# Mutating a minibinder against a bacterial GxxExxY protein

Target, a bacterial GxxExxY protein: MSDILYKGLSYKVQGVLMETRKIYGSGHKESVYSNAIAELLDKNNIKYKKECNIDIISPITGRKIGTYRPDFLIEDKIILEVKAVDVIPKNFIDQIYSYLRVSKYELGIFVNFRSYKLYIKRILYTNDRKNK

Starting binder, 80 residues: QSKEDQMLLIMAMTAFSDKYEEEYGDKYPHVQYDDDGTATLETSKGKSVSISAKKAVSMLDDGATMDEIVDALIEIIEAQ

Here is the predicted structure of the unmutated complex.
């Protein structure tokens, strides 16, 4: 396989998500999972910002036209969104995709901890696609 | 070994999901991980395929490449 974006970092992040599920199971509030993920990122020496604001900048004017605040921004590369919900809204994936499209970020990971099996979705919008 | 097997499964499912989205234009495939060491990819059309870490390791031991494992999984899901 060639061209898996942020291959090593993505594998480490997904490993953290799976370890979080192994320790805590599926029955906790979202904040428990978010805090557990932060502890495991620290343990693995992975830098991140929690709940940091990302400006949405107009490509036409260069002005700030909005703000996006992901649950995690990992090594200024991977956006991570954490949920613990019974039903995942269908438009949620599209919303993350839209934020990637209007930012410099190319990879999002969505995780839901409440589902029977651990749900993980990679959301990819590479920068070369944004110039077309 | 279980951490190594888990990483192998993550690698296979990541490659599978990315390749399926790129080649078939489906933006919504997602992966689900079971506590028993099985991973399932589910498409937006409700098709799915599963592989265990044990099966993935067995295929590699028999000389398959990761690309061949991914292609086999795609073939199964597309036969549905």
């Amino acid at each position: 396989m060639s061209d898996i974006l942020y291959k090593g970092l993505s594998y480490k992040v997904q490993g953290v998500l799976m370890e979080t599920r192994k320790i805590y199971g599926s029955g906790h509030k979202e904040s428990v999972y978010s805090n557990a993920i932060a502890e495991l990122l620290d343990k693995n020496n992975i830098k991140y910002k929690k709940e940091c604001n990302i400006d949405i900048i107009s490509p036409i004017t260069g002005r700030k036209i909005g703000t996006y605040r992901p649950d995690f921004l990992i090594e200024d590369k991977i956006i991570l969104e954490v949920k613990a919900v019974d039903v995942i809204p269908k438009n949620f994936i599209d919303q993350i995709y839209s934020y990637l499209r209007v930012s410099k970020y190319e990879l999002g990971i969505f995780v839901n901890f409440r589902s029977y099996k651990l749900y993980i979705k990679r959301i990819l919008y590479t920068n070369d696609r944004k110039n077309k | 070994q279980s951490k190594e097997d888990q990483m192998l499964l993550i690698m296979a499912m990541t490659a599978f999901s990315d390749k399926y989205e790129e080649e078939y234009g489906d933006k919504y495939p997602h992966v689900q991980y079971d506590d028993d060491g099985t991973a399932t990819l589910e498409t937006s059309k409700g098709k799915s395929v599963s592989i265990s870490a044990k099966k993935a390791v067995s295929m590699l031991d028999d000389g398959a490449t990761m690309d061949e494992i991914v292609d086999a999984l795609i073939e199964i899901i597309e036969a549905q």

The site combined a helical face of the target (Tyr11, Gln14, Met18) with an exposed strand running from Leu118 to Arg122. Binder helix 1 lay against the helical face, while binder strand 1 paired with the target strand through backbone hydrogen bonds. The binder loop between them reached target Ile93, Asp94 and Tyr97, and binder helix 3 met target Met1.

All structures and outcomes here were computed, and nothing was measured at the bench. Each mutant was built from and compared with the best design so far, called the reference.

## 1. D67V

Binder Asp67, in helix 3, rested against target Met1. With valine there, the mutant scored level with the reference and was not kept. Valine still touched Met1, and binder Glu22 gained a hydrogen bond to target Ser2. The carboxylate seemed dispensable.

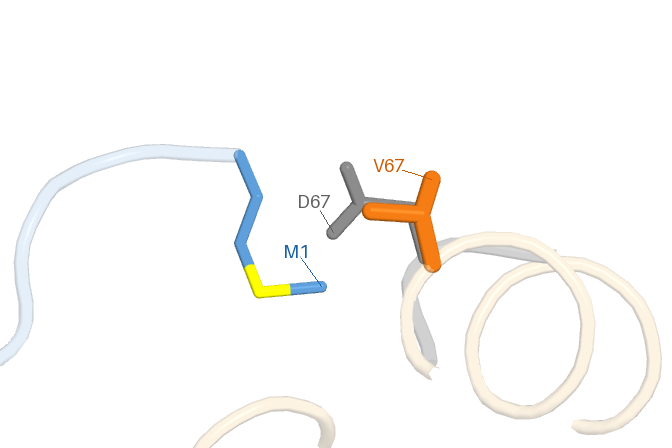
D67V beside target Met1, with the old side chain in gray, the new one in orange and the target in blue. Dashes in these pictures mark polar contacts in a single prediction; the text counts only contacts that most of the models share.

## 2. M11E

In helix 1, binder Met11 lay against target Tyr11. Glutamate was predicted to be harmless but no improvement, so methionine stayed. The new residue kept that contact and added a salt bridge to target Lys7, whose benefit may have been offset by the cost of stripping water from the charges.

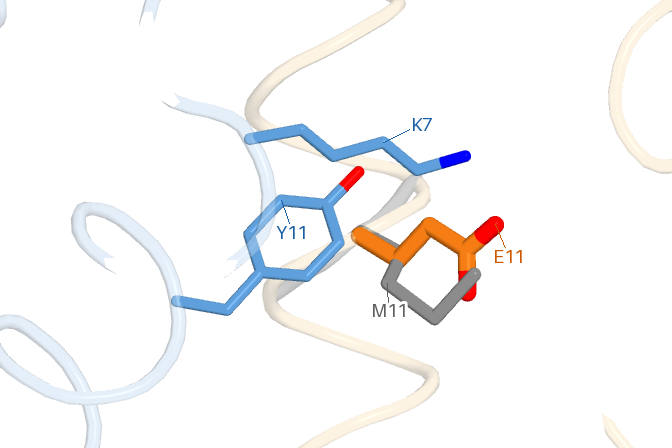
M11E with target Lys7 and Tyr11.

## 3. E21K/Y33W

Binder Glu21, in helix 1, formed a salt bridge with target Lys121. Binder Tyr33, in strand 1, touched target Met18 and Ile120 and paired its backbone with target Leu118. The mutant scored far below the reference. It could not be placed reliably on the target, leaving no new contacts to read. Repulsion between lysines and crowding by the larger ring were both plausible, but could not be separated.

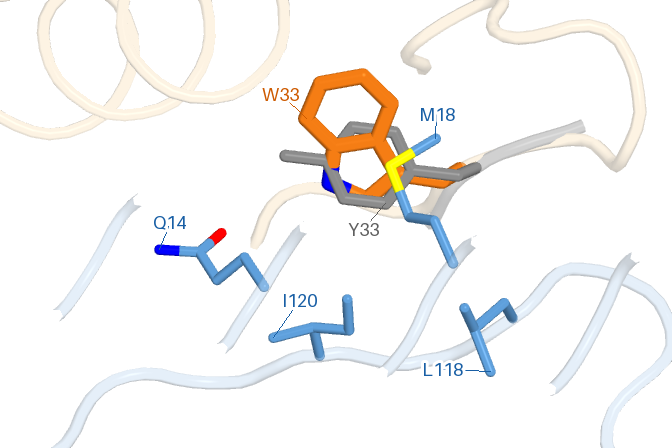
Y33W with target Gln14, Met18, Leu118 and Ile120.

## 4. D34N

Asp34 on binder strand 1 leaned on target Lys117 and formed a salt bridge with it. Asparagine was predicted to be harmful. It still touched the lysine, but the bridge vanished, as did the contact between binder Ala15 and target Met1. Since the two side chains are close in shape, the missing charge was the likely cause.

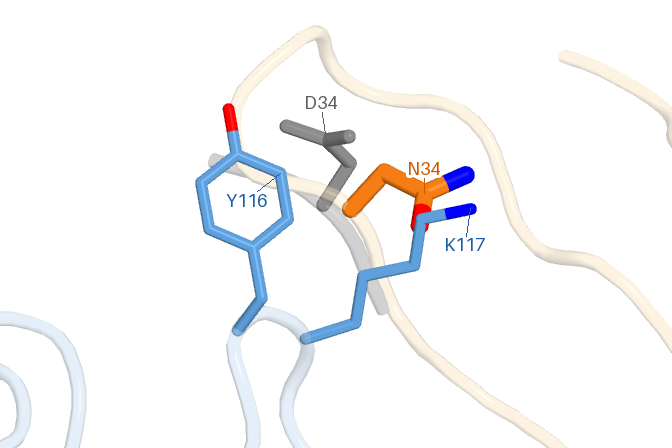
D34N with target Tyr116 and Lys117.

## 5. V31I

Binder Val31, in strand 1, was hydrogen-bonded to target Ile120, backbone to backbone. Isoleucine scored about the same, and the reference stood. The bond persisted, as might be expected of an interaction that does not use the side chain.

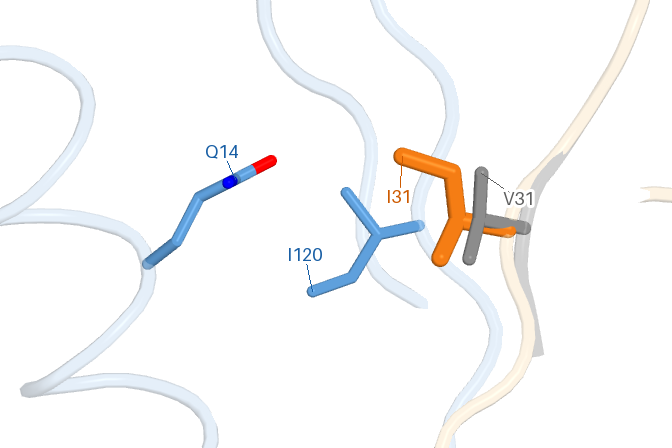
V31I with target Gln14 and Ile120.

## 6. Q32L

On the same strand, binder Gln32 lay against target Lys117 and Tyr119. Leucine scored far above the reference and was carried forward. Its partners were unchanged, so the gain probably came from the quality of the contact. An aromatic ring and the hydrocarbon stem of a lysine offer a greasy surface, better matched by leucine than by a polar amide.

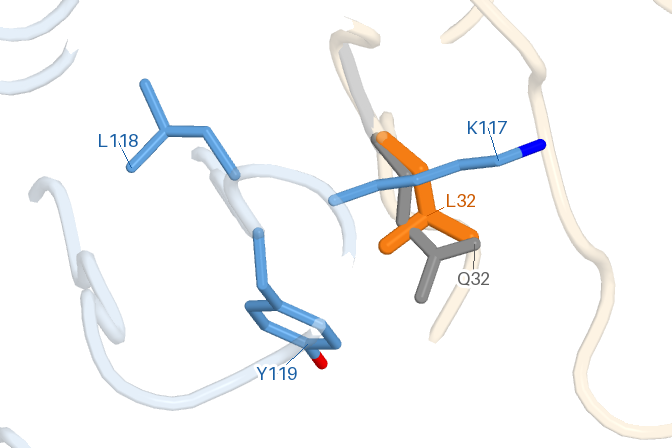
Q32L with target Lys117, Leu118 and Tyr119.

## 7. D18G/D67M

Binder Asp18, in helix 1, made a salt bridge to target Arg122, while binder Asp67 touched target Met1. Together the mutations were predicted to be very harmful. Met67 kept its contact, but Gly18 hardly reached the arginine. Binder Glu21 lost its bonds to target Tyr97 and Lys121, and binder Lys27 its backbone bond to Tyr97, although binder Tyr28 gained contacts with Lys121. Glycine was the likelier culprit, since it removes the charge and tends to loosen helices, but it was not tested alone.

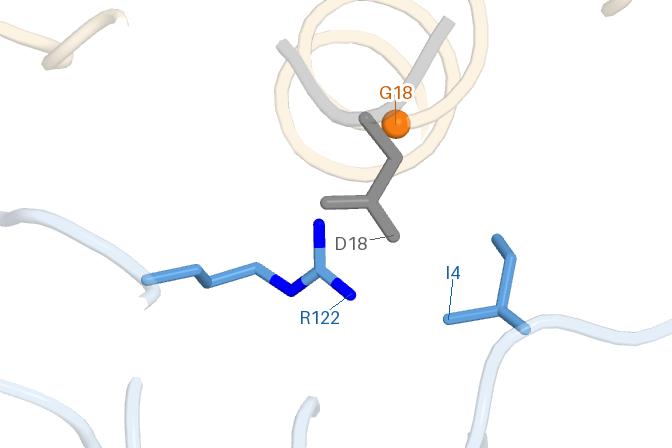
D18G with target Ile4 and Arg122.

## 8. L32F/D67Y

Aromatic rings replaced binder Leu32, which contacted target Lys117 and Tyr119, and binder Asp67, next to target Met1. This pair scored far below the reference. Both rings kept those partners, but binder Lys27 lost its backbone bonds to target Tyr97 and Lys121. Binder His30 also left Lys121 and gained a hydrogen bond to Tyr119. Extra bulk at either position may have shifted the binder.

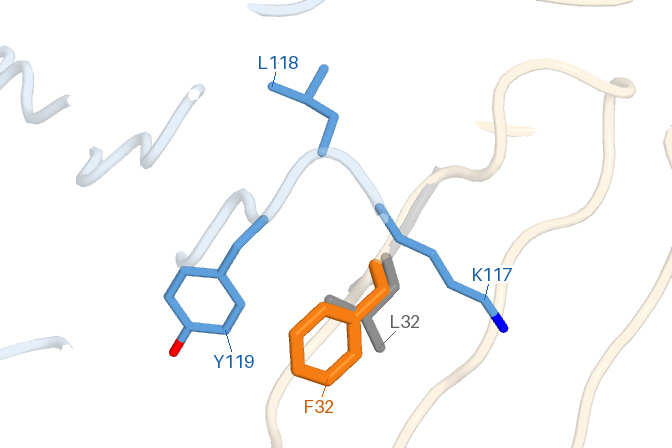
L32F with target Lys117, Leu118 and Tyr119.

## 9. Q6L/D67L

Binder Gln6, in helix 1, sat against target Met18, and binder Asp67 against target Met1. Leucine at both positions made no appreciable difference to the prediction, and neither was kept. Leu6 only grazed Met18, while Leu67 stayed on Met1. Unless opposing effects cancelled, neither position rewarded a greasier residue.

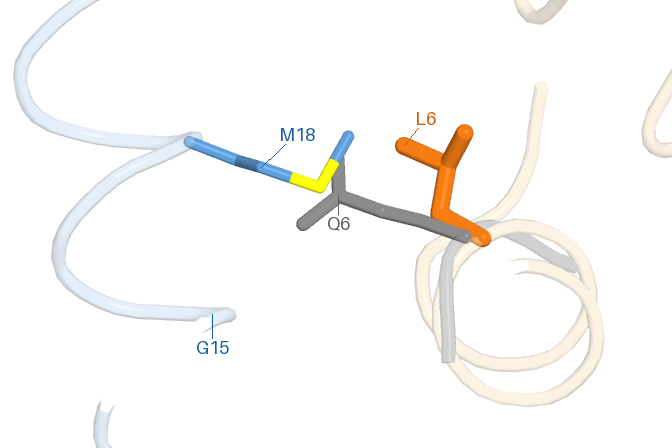
Q6L with target Gly15 and Met18.

## 10. L32R

Binder Leu32, lying on target Lys117 and Tyr119, became arginine. The prediction was that this would be very harmful. Arginine reached the same residues, but binder Glu21 and Lys27 lost their hydrogen bonds to target Tyr97. A positive charge beside Lys117 was probably unfavorable, and like the original glutamine, arginine put a polar group on a patch that seemed to prefer hydrocarbon.

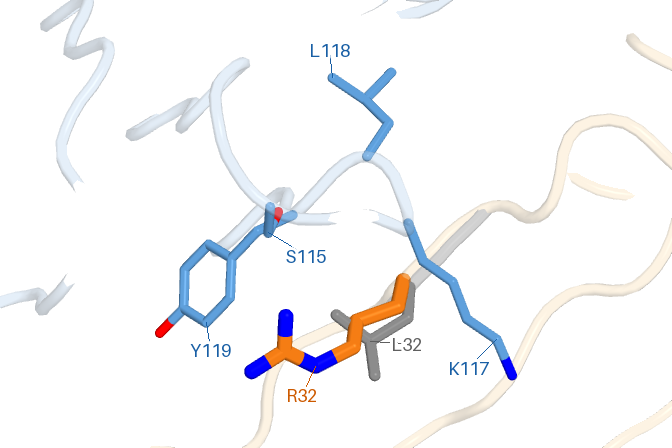
L32R with target Ser115, Lys117, Leu118 and Tyr119.

## 11. K27R

In the reference, binder loop residue Lys27 formed a salt bridge with target Asp94, lay against target Tyr97, and made backbone hydrogen bonds to target Tyr97 and Lys121. Arginine scored on a par with lysine and was not adopted. It kept everything but the salt bridge, and binder Glu22 gained a hydrogen bond to target Ser2. The bridge apparently contributed little.

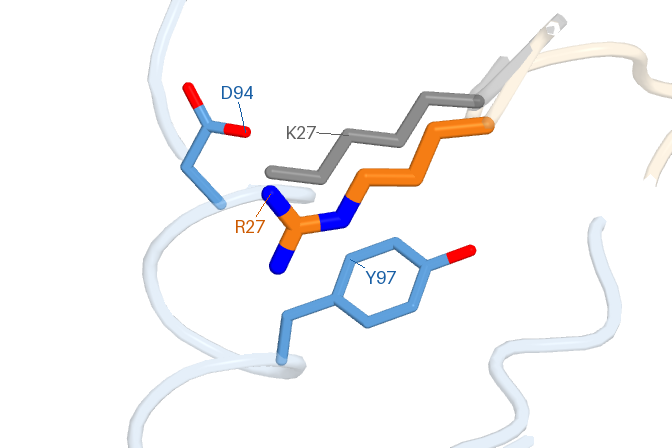
K27R with target Asp94 and Tyr97.

## 12. E23K/I77L

Neither binder Glu23 in helix 1 nor binder Ile77 in helix 3 had a lasting contact with the target. The mutant scored above the reference and replaced it. The new residues also stayed clear of the target, and binder Glu21 lost its hydrogen bond to target Tyr97, so the contacts did not explain the gain. Either mutation might have helped the binder's own fold.

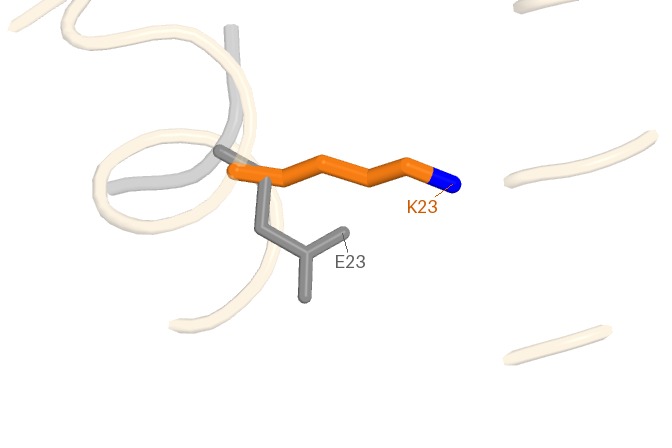
E23K, with no target residue near enough to draw.

## 13. K27R

In the new reference, binder Lys27 rested on target Tyr97 and bonded through its backbone to target Tyr97 and Lys121. Arginine was predicted to be harmless, without enough benefit to be kept. It gained a salt bridge to target Asp94 and lost the backbone bond to Tyr97, possibly an even trade.

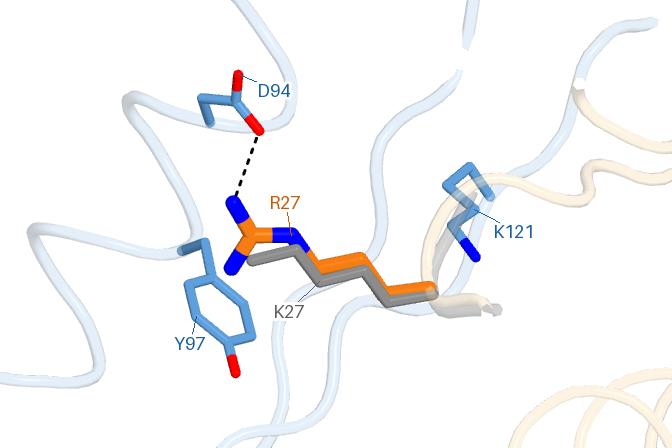
K27R with target Asp94, Tyr97 and Lys121.

## 14. K3R

Binder Lys3, near the start of helix 1, only brushed target Glu19. The arginine mutant scored alongside the reference, which stayed in place. Arg3 did form a salt bridge with Glu19, but ion pairs at the rim of an interface compete with water, which may be why it added so little.

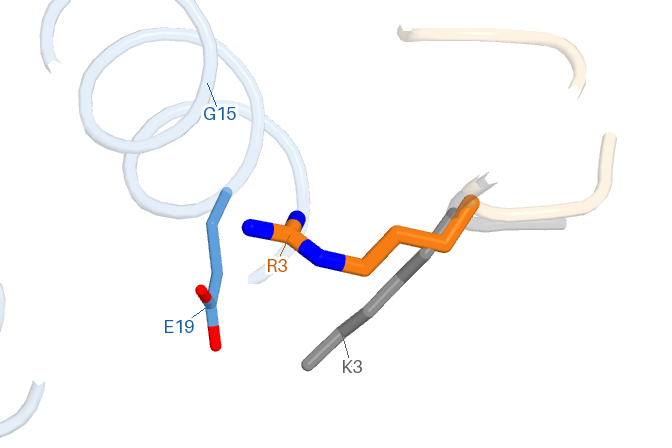
K3R with target Gly15 and Glu19.

## 15. P29S

Binder Pro29, in the loop just before strand 1, made a backbone hydrogen bond to target Lys121. Serine was predicted to be helpful and became part of the reference. That bond remained, binder Glu21 regained its hydrogen bond to target Tyr97, and binder Asp67 gained one to the backbone of target Met1. Removing proline's ring may have let the binder settle more comfortably.

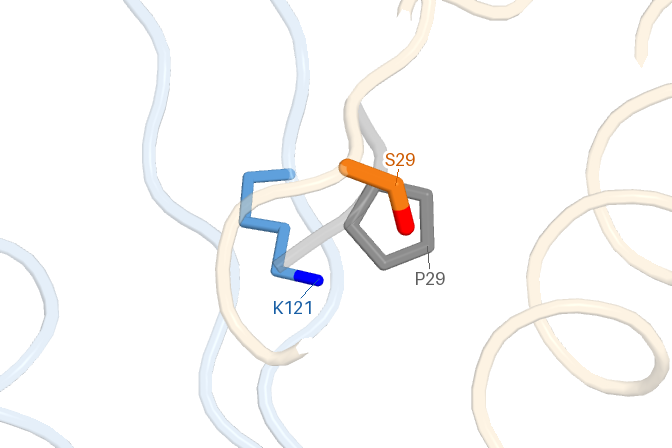
P29S with target Lys121.

## 16. M7I/K27V

Binder Met7, in helix 1, touched target Tyr11, while binder Lys27 lay on target Tyr97 with a backbone bond to target Lys121. The double mutant scored far below the reference. Neither new residue held a contact with the target. Binder Glu21 also lost its bond to Tyr97, and binder Tyr28 its packing against target Lys90 and Asp94. The beta-branched replacements probably lacked the necessary reach, though the share due to each was unknown.

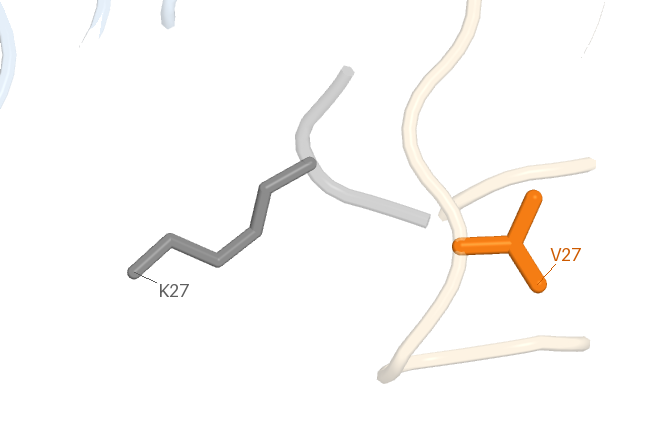
K27V, with the old binder laid onto the new pose and no target residue near enough to draw.

## 17. K27R

Now with Ser29 nearby, binder Lys27 still touched target Tyr97 and bonded through its backbone to target Lys121. Arginine again scored about even, and lysine was retained. Both contacts survived, and the new charge sat near the like charge of target Arg129 at no evident cost. Either long side chain seemed able to cover the tyrosine.

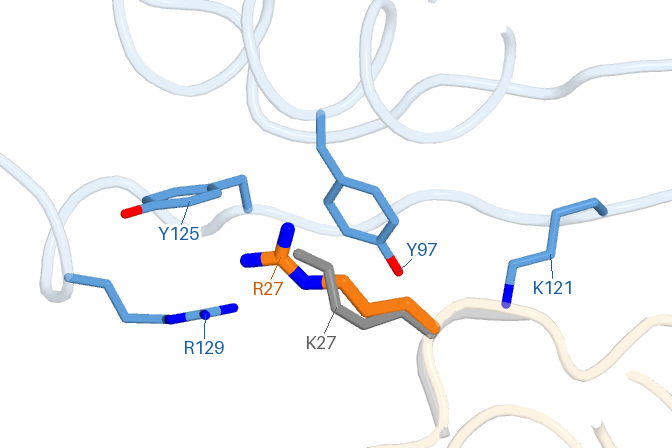
K27R with target Tyr97, Lys121, Tyr125 and Arg129.

## The best design and what the predictions favored

The best design carried E23K/P29S/Q32L/I77L and scored far above the start, with a confidently predicted interface.

Its sequence: QSKEDQMLLIMAMTAFSDKYEEKYGDKYSHVLYDDDGTATLETSKGKSVSISAKKAVSMLDDGATMDEIVDALIEILEAQ

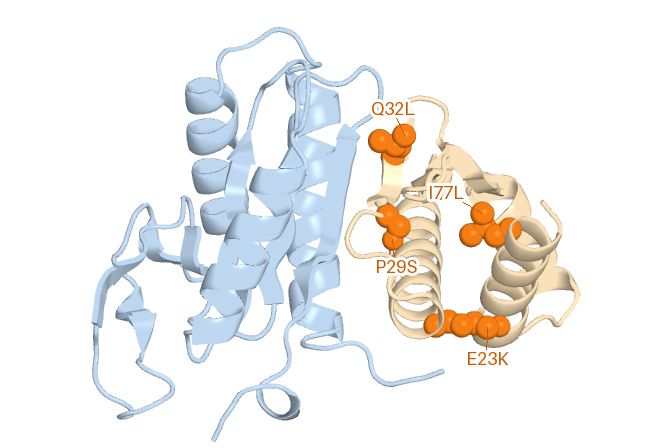
The final complex, with the target in pale blue, the binder in pale orange and the side chains that differ from the start as orange spheres.

The predictions favored a binder strand whose Val31 and Tyr33 paired with the backbone of target Ile120 and Leu118. The clearest side-chain preference was for a medium-sized hydrophobic residue, leucine, at binder position 32, against target Lys117 and Tyr119. Glutamine and arginine did much worse there. At binder position 34, a negative charge facing Lys117 was preferred to an amide.

On binder helix 1, Met7, Ile10, Met11 and Thr14 covered target Tyr11, while the acidic Asp18 and Glu21 met target Arg122 and Lys121. The binder loop did well with a long lysine or arginine at position 27, and better with serine than proline at 29. E23K/I77L helped as a pair, without lasting contact with the target.

New salt bridges from binder positions 3 and 11 brought no predicted gain, nor did valine at 67. The changes to be wary of were removing the acids at binder positions 18 and 21, enlarging 32 or 33, and placing beta-branched residues at 7 and 27, although each of those warnings came from a double mutant.